Editing a nanobody against O6-methylguanine-DNA methyltransferase

The target is O6-methylguanine-DNA methyltransferase from Gammaproteobacteria: MNEFTQSIYMNLAQIPKGRIISYGQLAKLAGYPNHSRHVGKTLAKLPKDTTLPWHRVVNSQGRISLSGDSFYKQKERLEKEGIAICENGKIMNFKQVIMQ

The starting binder is this nanobody, numbered sequentially rather than by an antibody scheme: EVQLVESGGGVVQPGGSLRLSCAASGFTLSSNFMYWYRQAAGIERELIARITQSGRALYVDSVKGRFTISRDNSENTMYLQMNSLRAEDTGLYYCAKFELSPPPYPLELIWGQGTLVTVSS

This is the structural model for those sequences.
Amino acid sequence: MNEFTQSIYMNLAQIPKGRIISYGQLAKLAGYPNHSRHVGKTLAKLPKDTTLPWHRVVNSQGRISLSGDSFYKQKERLEKEGIAICENGKIMNFKQVIMQ
Amino acid sequence: EVQLVESGGGVVQPGGSLRLSCAASGFTLSSNFMYWYRQAAGIERELIARITQSGRALYVDSVKGRFTISRDNSENTMYLQMNSLRAEDTGLYYCAKFELSPPPYPLELIWGQGTLVTVSS
């Protein structure tokens, strides 16, 4: 596993339950502030049974960017953590749950 | 057996400096991501600095420019140089080794016992 992937996964693992982060913020915390597209690709490679909280990552506009079954899977996981999600994928309490 | 032992904590005045050490045994420190955390009374542990296998350092904004993480591979020891210390830096300082096991990537966590830093006016 290369340093980029390991840095992303290690920072992802430390996002608390009930909080969210954007792809760009995760890239910045991992030390790669200009690589937000690579974060999305890296998260897409996670095994389906992963314990890493990929569902806590949204786009910078506070919206679930996944589609289809993956959208509903992420929405369901976030709702179980007390994060309210609109039908269009927008985080309703974004300012309260976004990590800074 | 894997062990981390922190040392170098003490009492210092605001604006002062301390150098913390994290002596590692049972593994090669430079083959791992290594972390410094701190814990103030009544607050959860917070990450303050990280060093990668290749030696890349990352700092949280509150310590950036004041703290420097480094390591000495021949001594299997990591350091945290803390300068311009403030009252809010008071706390128990831990070094940590995190490792992702092979898929599904469960996180494994090893902490030291901590070393106390007190910044008092």

Every structure and outcome here is a computed prediction, and none comes from an experiment.

Problem 1. Binder Y105 lies in CDR3 and has no assignable contacts, since the starting design has no reliable placement on the target. What happens to predicted affinity when Y105->M is introduced?

Solution. Predicted affinity falls, and the starting design remains the parent sequence, the one on which the next edit is made. The variant cannot be placed reliably either, so contacts do not explain the result.

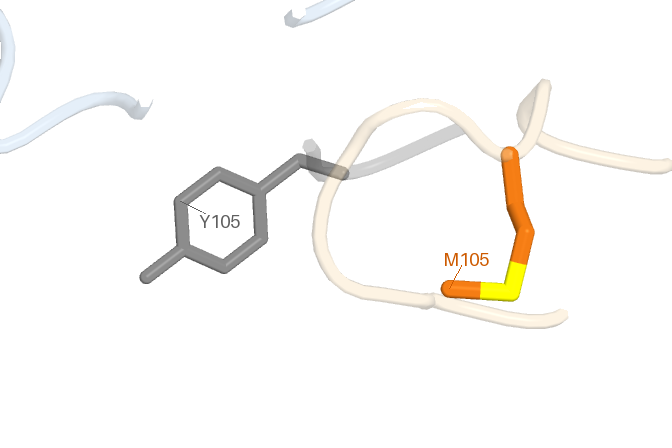
Y105->M, with the old binder laid onto the new pose, the old side chain gray and the new one orange; target residues, blue in close-ups, are too distant to appear. Each close-up shows one of several predicted models, with close polar atoms joined by dashes; the text follows the consensus of the predictions, so the two can differ.

Problem 2. Binder Q53, in CDR2, likewise has no defined partner. Can Q53->P be regarded as beneficial for engagement of the target?

Solution. Yes, it is predicted to be highly beneficial, and the variant becomes the parent sequence. The binder now takes a defined position, with P53 grazing target E3. Proline restricts the backbone, so it may hold CDR2 in a shape that suits this helix.

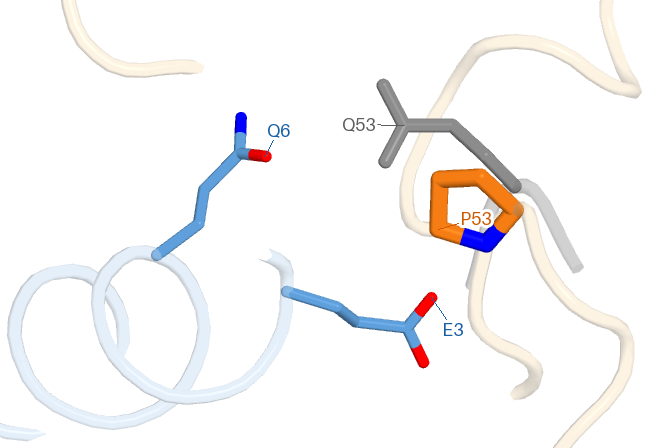
Q53->P beside target E3 and Q6.

Problem 3. Binder N32, in CDR1, has no consistent contact, while E99 and P106, in CDR3, brush target M10 and T51 respectively. In which direction is N32->Y + E99->T + P106->R predicted to shift affinity?

Solution. Upward; predicted affinity rises, and all three edits are kept. Binder Y32 still lacks a steady partner, and T99 and R106 make the same faint contacts as before. Removing a charge near hydrophobic target M10 might help, but the contacts do not explain the gain, and no edit can be credited alone.

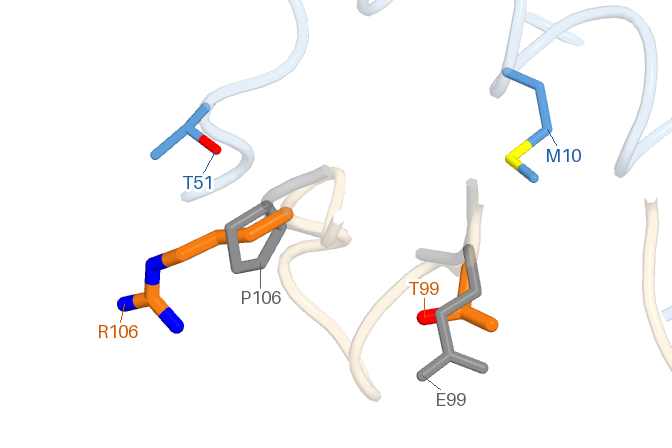
E99->T + P106->R with target M10 and T51.

Problem 4. Binder T99 only skims target M10. What would you expect if T99->F were applied?

Solution. Expect stronger binding, probably; F99 joins the parent sequence. The ring itself still only skims M10. Elsewhere, binder F33 and P53 settle against target E3 and binder L100 reaches target M1, although binder Y37 loses a hydrogen bond to target Q14. The benefit may be indirect, with the bulkier residue adjusting how the loops sit.

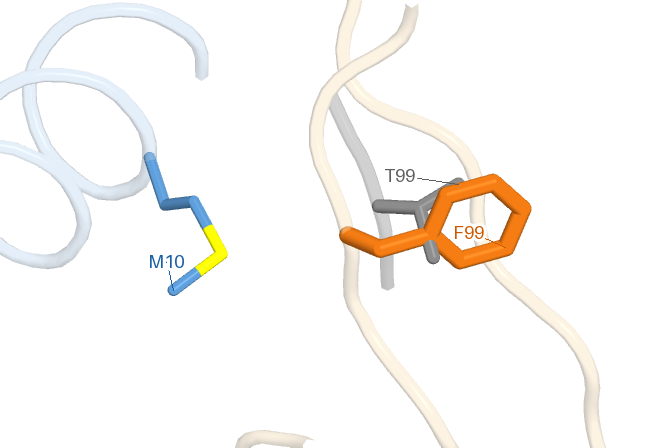
T99->F near target M10.

Problem 5. In CDR2, binder S54 hydrogen-bonds to target E3 through both backbone and side chain, while binder R56 bonds to the backbone of target G31 and rests on target Y32. Binder Y105 nestles among target M1, Y9, L46, P47 and L52. Is S54->H + R56->Y + Y105->F an improvement or a regression in predicted binding?

Solution. A large predicted regression, and the edits are dropped. No dependable binding position remains. Rings may be unable to reproduce the hydrogen bonds of serine and arginine, but this round cannot separate that from the loss of the tyrosine hydroxyl.

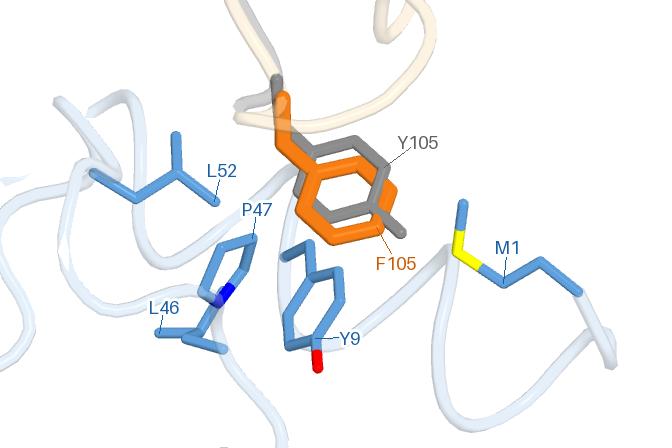
Y105->F with target M1, Y9, L46, P47 and L52.

Problem 6. Binder F33, in CDR1, lies along a target helix, against E3, Q6, S7 and M10. What happens to predicted affinity with F33->M?

Solution. Predicted affinity falls sharply, so F33 stays. The variant has no trustworthy placement. Methionine is hydrophobic too, but its flexible chain probably cannot cover successive helical turns as a flat ring does.

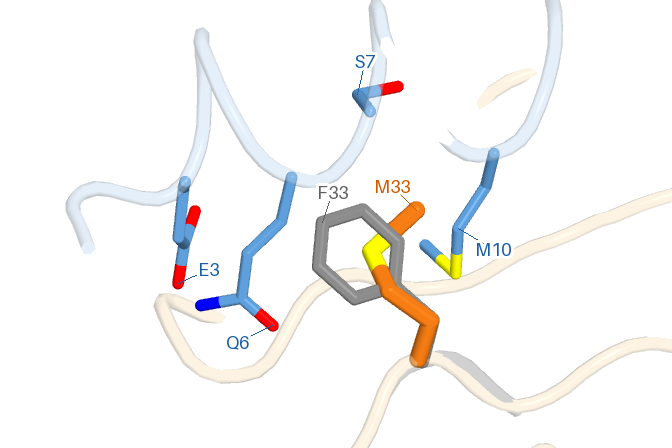
F33->M, laid onto the earlier design's pose, with target E3, Q6, S7 and M10.

Problem 7. In the current parent sequence, binder Y105 spans target M1, Y9 and the loop residues L46, P47 and L52. Can Y105->M be regarded as beneficial in this setting?

Solution. No, it is predicted to be very detrimental and is discarded. The arrangement of the complex becomes uncertain. This largely hydrophobic patch seems to need something of tyrosine's shape, which a slender side chain cannot supply.

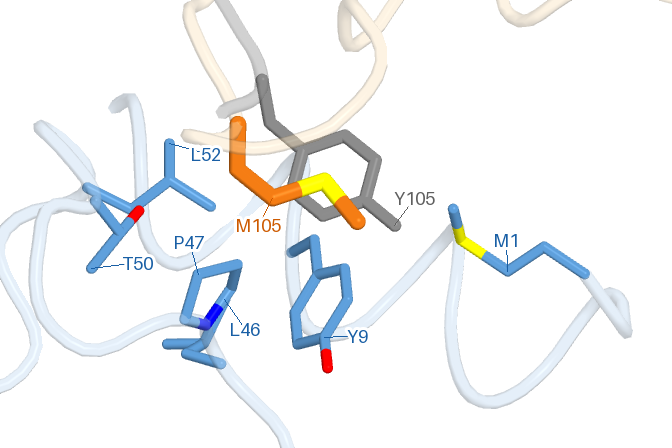
Y105->M among target M1, Y9, L46, P47, T50 and L52.

Problem 8. Binder P103, in CDR3, makes only glancing contact with target P47. Which way is P103->R predicted to shift affinity?

Solution. Downward; predicted affinity drops steeply, and P103 is retained. R103 finds no steady partner, and packing is lost between binder P53, P104 and L107 and target E3, T50 and Q14 respectively. Such scattered losses suggest that P103 shapes the loop and thereby helps seat the whole binder.

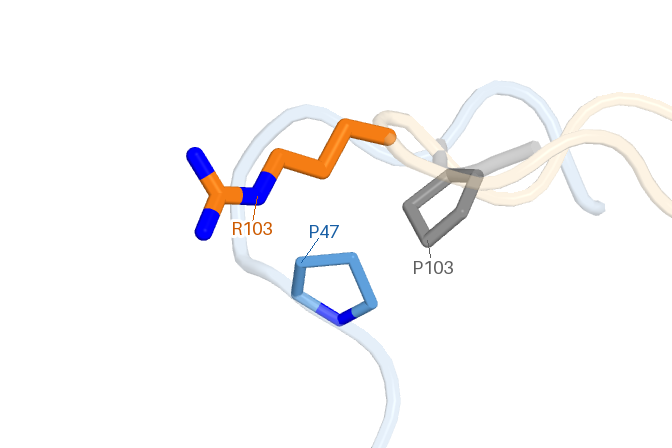
P103->R next to target P47.

Problem 9. Binder P53 rests against target E3. What would you expect if P53->R were applied?

Solution. Expect weaker binding; the parent sequence stands. Yet R53 hydrogen-bonds to target Q6 and the backbone of target M1, and its own backbone bonds to target E3. Binder Y35 and F98 also gain packing against target M10. These additions do not explain the decline, though they may fail to repay the loss of proline's rigidity.

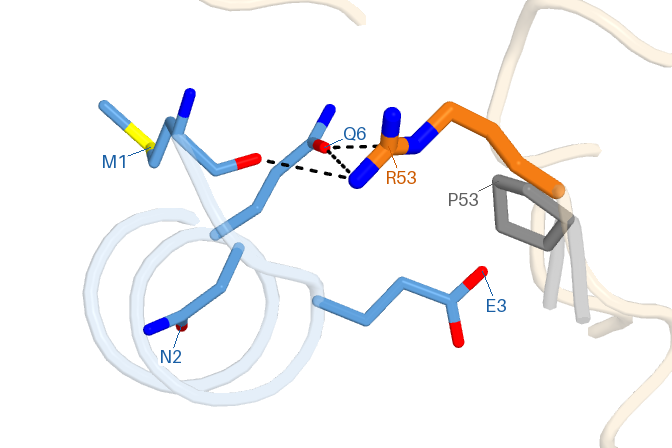
P53->R with target M1, N2, E3 and Q6.

Problem 10. Binder Y105 occupies the patch formed by target M1, Y9, L46, P47 and L52. In predicted binding, is Y105->W an improvement or a regression over the parent sequence?

Solution. A predicted regression, so tyrosine stays. W105 keeps most of the patch but loses L46. Binder F98 gains packing against target M10, while binder P53 eases off target E3. The larger ring appears to fit imperfectly, though it costs less than methionine does.

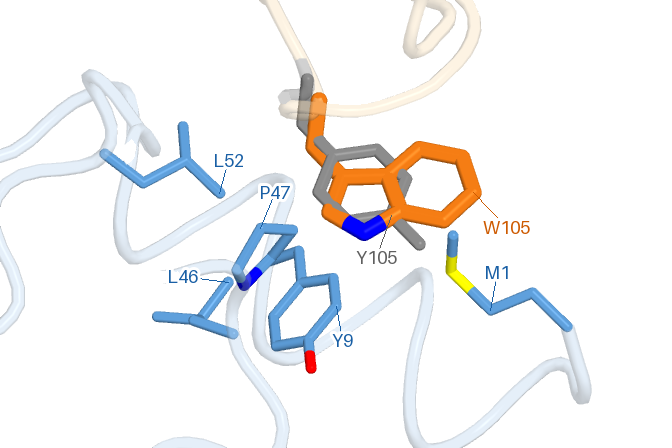
Y105->W with target M1, Y9, L46, P47 and L52.

Problem 11. Binder F33 covers target E3, Q6, S7 and M10, binder P103 grazes target P47, and binder Y105 fills the patch around target Y9. What happens to predicted affinity with F33->Q + P103->N + Y105->F?

Solution. Predicted affinity falls greatly, and nothing is carried forward. Q33 trades the ring's packing for a hydrogen bond to target S7, and N103 brushes target D49. F105 leaves target M1, adds packing against target T50 and uses its backbone to bond to target D49, T50 and T51. Binder P104 slips from target T50 to T51, binder Y35 replaces L100 against target M10, and binder Y37 regains target Q14. The new polar contacts may not offset the lost packing, but the blame cannot be divided.

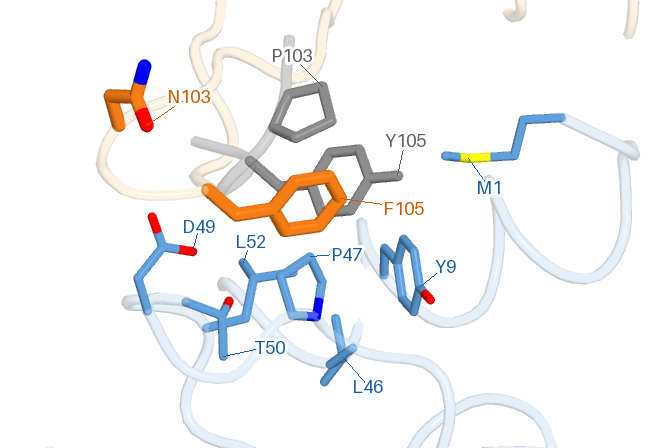
Y105->F + P103->N with target M1, Y9, L46, P47, D49, T50 and L52.

Problem 12. Binder P53 leans on target E3. Can Q53, restored by P53->Q, be regarded as beneficial for engagement?

Solution. No, it is predicted to be strongly detrimental, and proline remains. Q53 hydrogen-bonds to target Q6, and binder F98 meets target M10. Glutamine and arginine both add hydrogen bonds here yet fare worse, supporting the inference that backbone shape matters more.

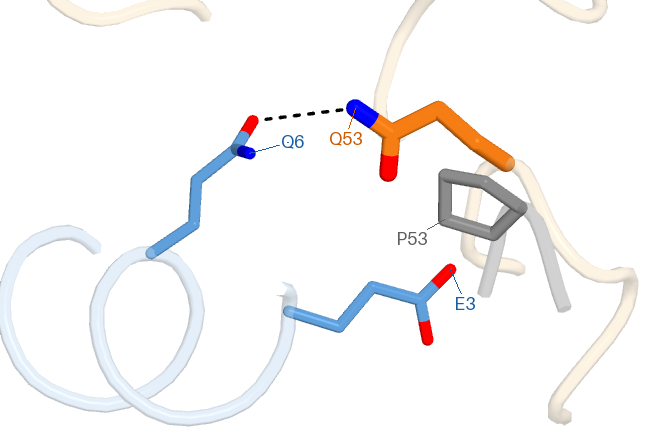
P53->Q beside target E3 and Q6.

Problem 13. Binder R50, in CDR2, hydrogen-bonds to the backbone of target A30. In CDR3, L100 contacts target M1, Y9 and M10, while P104 lies against target D49 and T50, its backbone bonding to the latter. In which direction is R50->D + L100->S + P104->W predicted to move affinity?

Solution. Downward; predicted affinity drops a long way, and the edits are rejected. The binder loses its defined position. Charge reversal, lost hydrophobic surface and a bulky replacement for proline could each contribute.

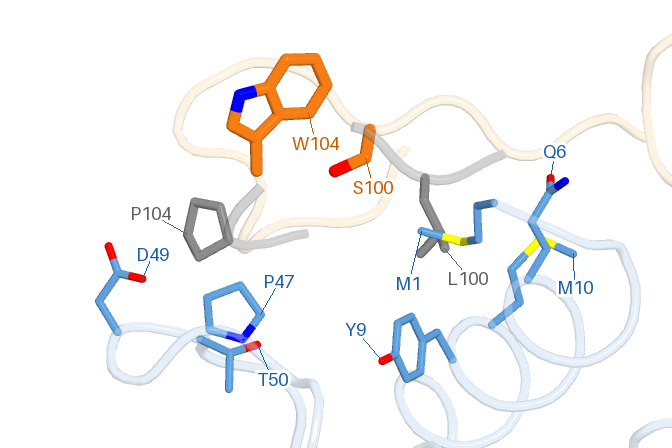
P104->W + L100->S, laid onto the earlier design's pose, with target M1, Q6, Y9, M10, P47, D49 and T50.

Problem 14. Binder L100 tucks against target M1, Y9 and M10. What would you expect if L100->F were applied?

Solution. Expect much weaker binding; L100 stays. The variant cannot be positioned with confidence. Both residues are hydrophobic, so the likely difficulty is shape, with a rigid ring crowding a space that suits branched leucine.

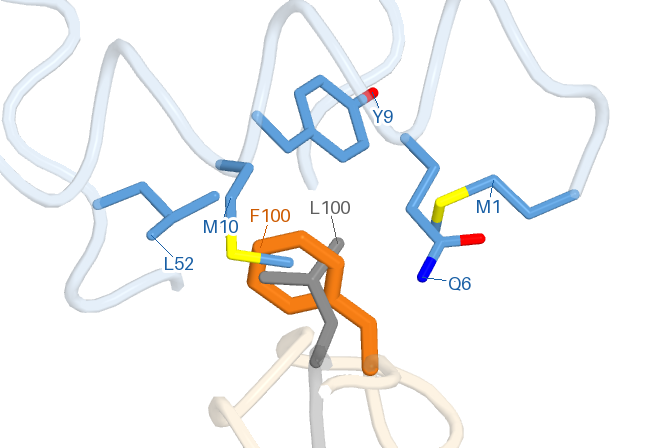
L100->F with target M1, Q6, Y9, M10 and L52.

Problem 15. Along the target's first helix, binder F33 covers E3, Q6, S7 and M10, binder S54 bonds to E3, and binder L107, in CDR3, contacts M10, A13 and Q14. Is F33->N + S54->N + L107->F an improvement or a regression in predicted binding?

Solution. A severe predicted regression, leaving the parent sequence unchanged. No credible placement emerges. The edits probably disturb the hold on this helix, though this round isolates none of them.

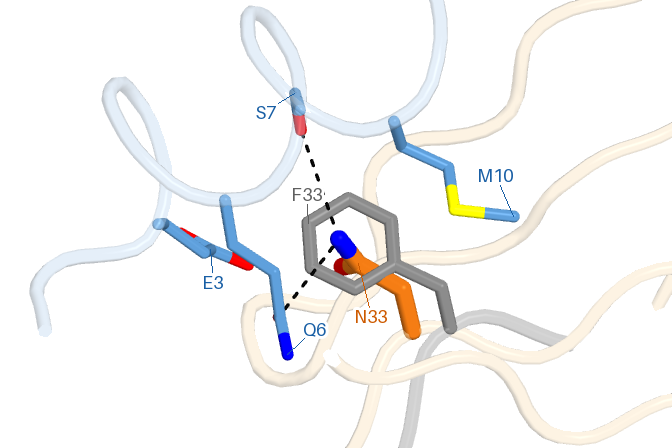
F33->N with target E3, Q6, S7 and M10.

Problem 16. Binder F99 makes marginal contact with target M10. What happens to predicted affinity when F99->Y is introduced?

Solution. Predicted affinity holds roughly steady, and the parent sequence keeps F99. Y99 makes the same light contact, suggesting that the added hydroxyl neither finds a partner nor gets in the way.

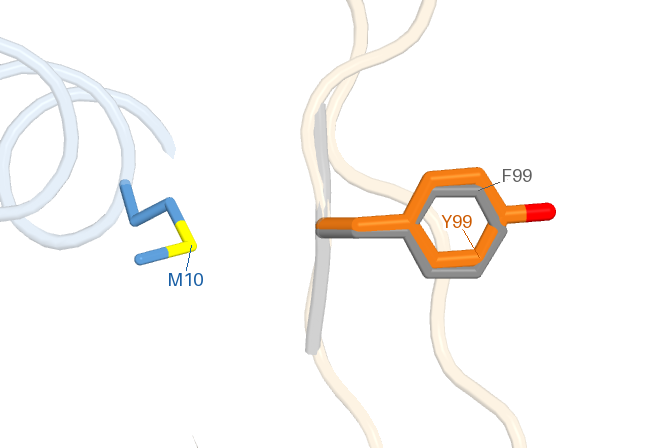
F99->Y near target M10.

Problem 17. Binder L107 sits against target M10, A13 and Q14. Can L107->Y be regarded as beneficial for engagement?

Solution. No, it is predicted to be highly detrimental and is not kept. Y107 retains only A13. Binder F33 and P53 lose their packing against target E3, as does binder L100 against target M1, although binder Y37 and F98 gain target Q14 and M10 respectively. The larger side chain may tilt the binder away from the start of the helix.

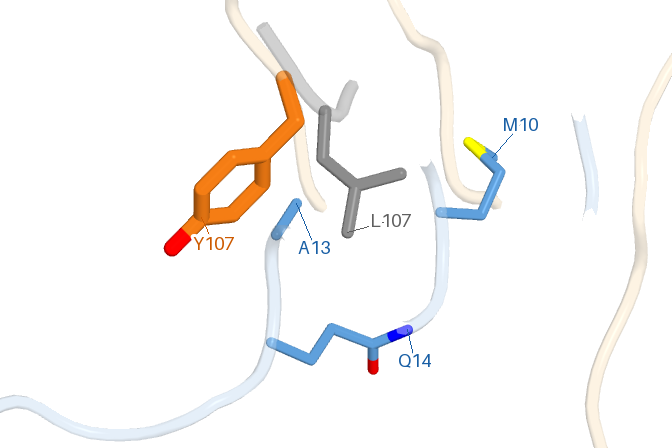
L107->Y with target M10, A13 and Q14.

Problem 18. With binder L107 still against target M10, A13 and Q14, which way is L107->F predicted to shift affinity?

Solution. Downward; predicted affinity drops sharply, and leucine stays. F107 also retains only A13. Binder Y37, L58 and F98 gain target Q14, G31 and M10 respectively, but binder P53 and P104 lose packing against target E3 and T50. Since both aromatic residues fare poorly, the ring is a likelier cause than tyrosine's hydroxyl.

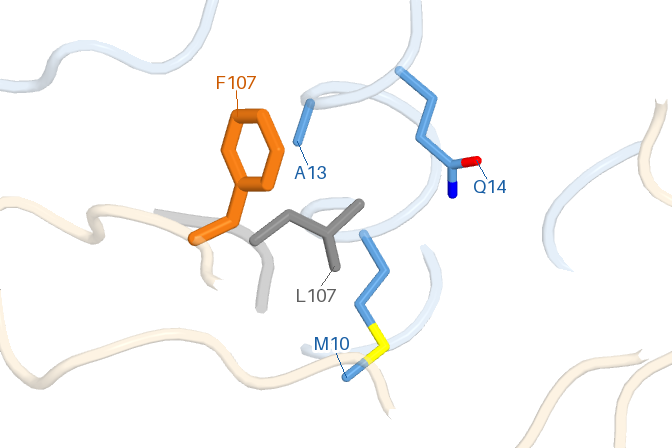
L107->F with target M10, A13 and Q14.

The best design comes from round 4 and carries N32->Y + Q53->P + E99->F + P106->R. It is predicted to bind far better than the start, with moderate confidence in the modelled interface.

Its sequence is: EVQLVESGGGVVQPGGSLRLSCAASGFTLSSYFMYWYRQAAGIERELIARITPSGRALYVDSVKGRFTISRDNSENTMYLQMNSLRAEDTGLYYCAKFFLSPPPYRLELIWGQGTLVTVSS

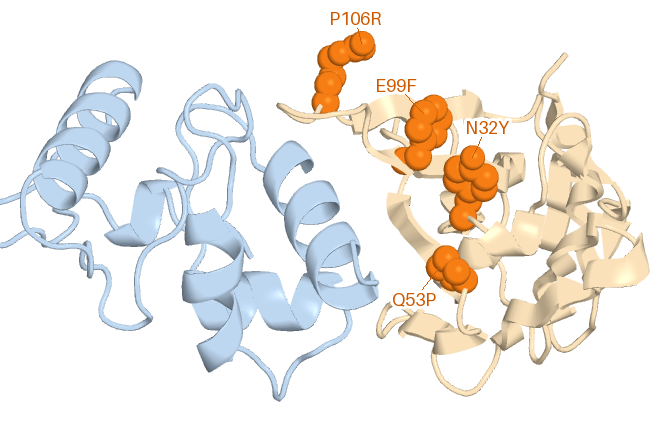
The final complex, with the target pale blue, the binder pale orange and the side chains that differ from the start as orange spheres.

The predictions favor closely fitted hydrophobic side chains along the target's first helix: phenylalanine at binder position 33 and leucines at 100 and 107, accompanied by binder F98 against target Q14. Tyrosine is preferred at 105, bridging that helix and the target loop from L46 to L52, where binder P104 also rests. CDR2 supplies polar contacts, with T52 and S54 bonding to target E3, and R50 and R56 to the backbone of target A30 and G31, though none is edited alone. Prolines at binder positions 53 and 103 and phenylalanine or tyrosine at 99 are favored despite limited contact, probably because they shape the loops.

The predictions disfavor methionine at binder positions 33 and 105, tryptophan at 105, aromatic rings in place of either leucine, and giving up P53 for extra hydrogen bonds.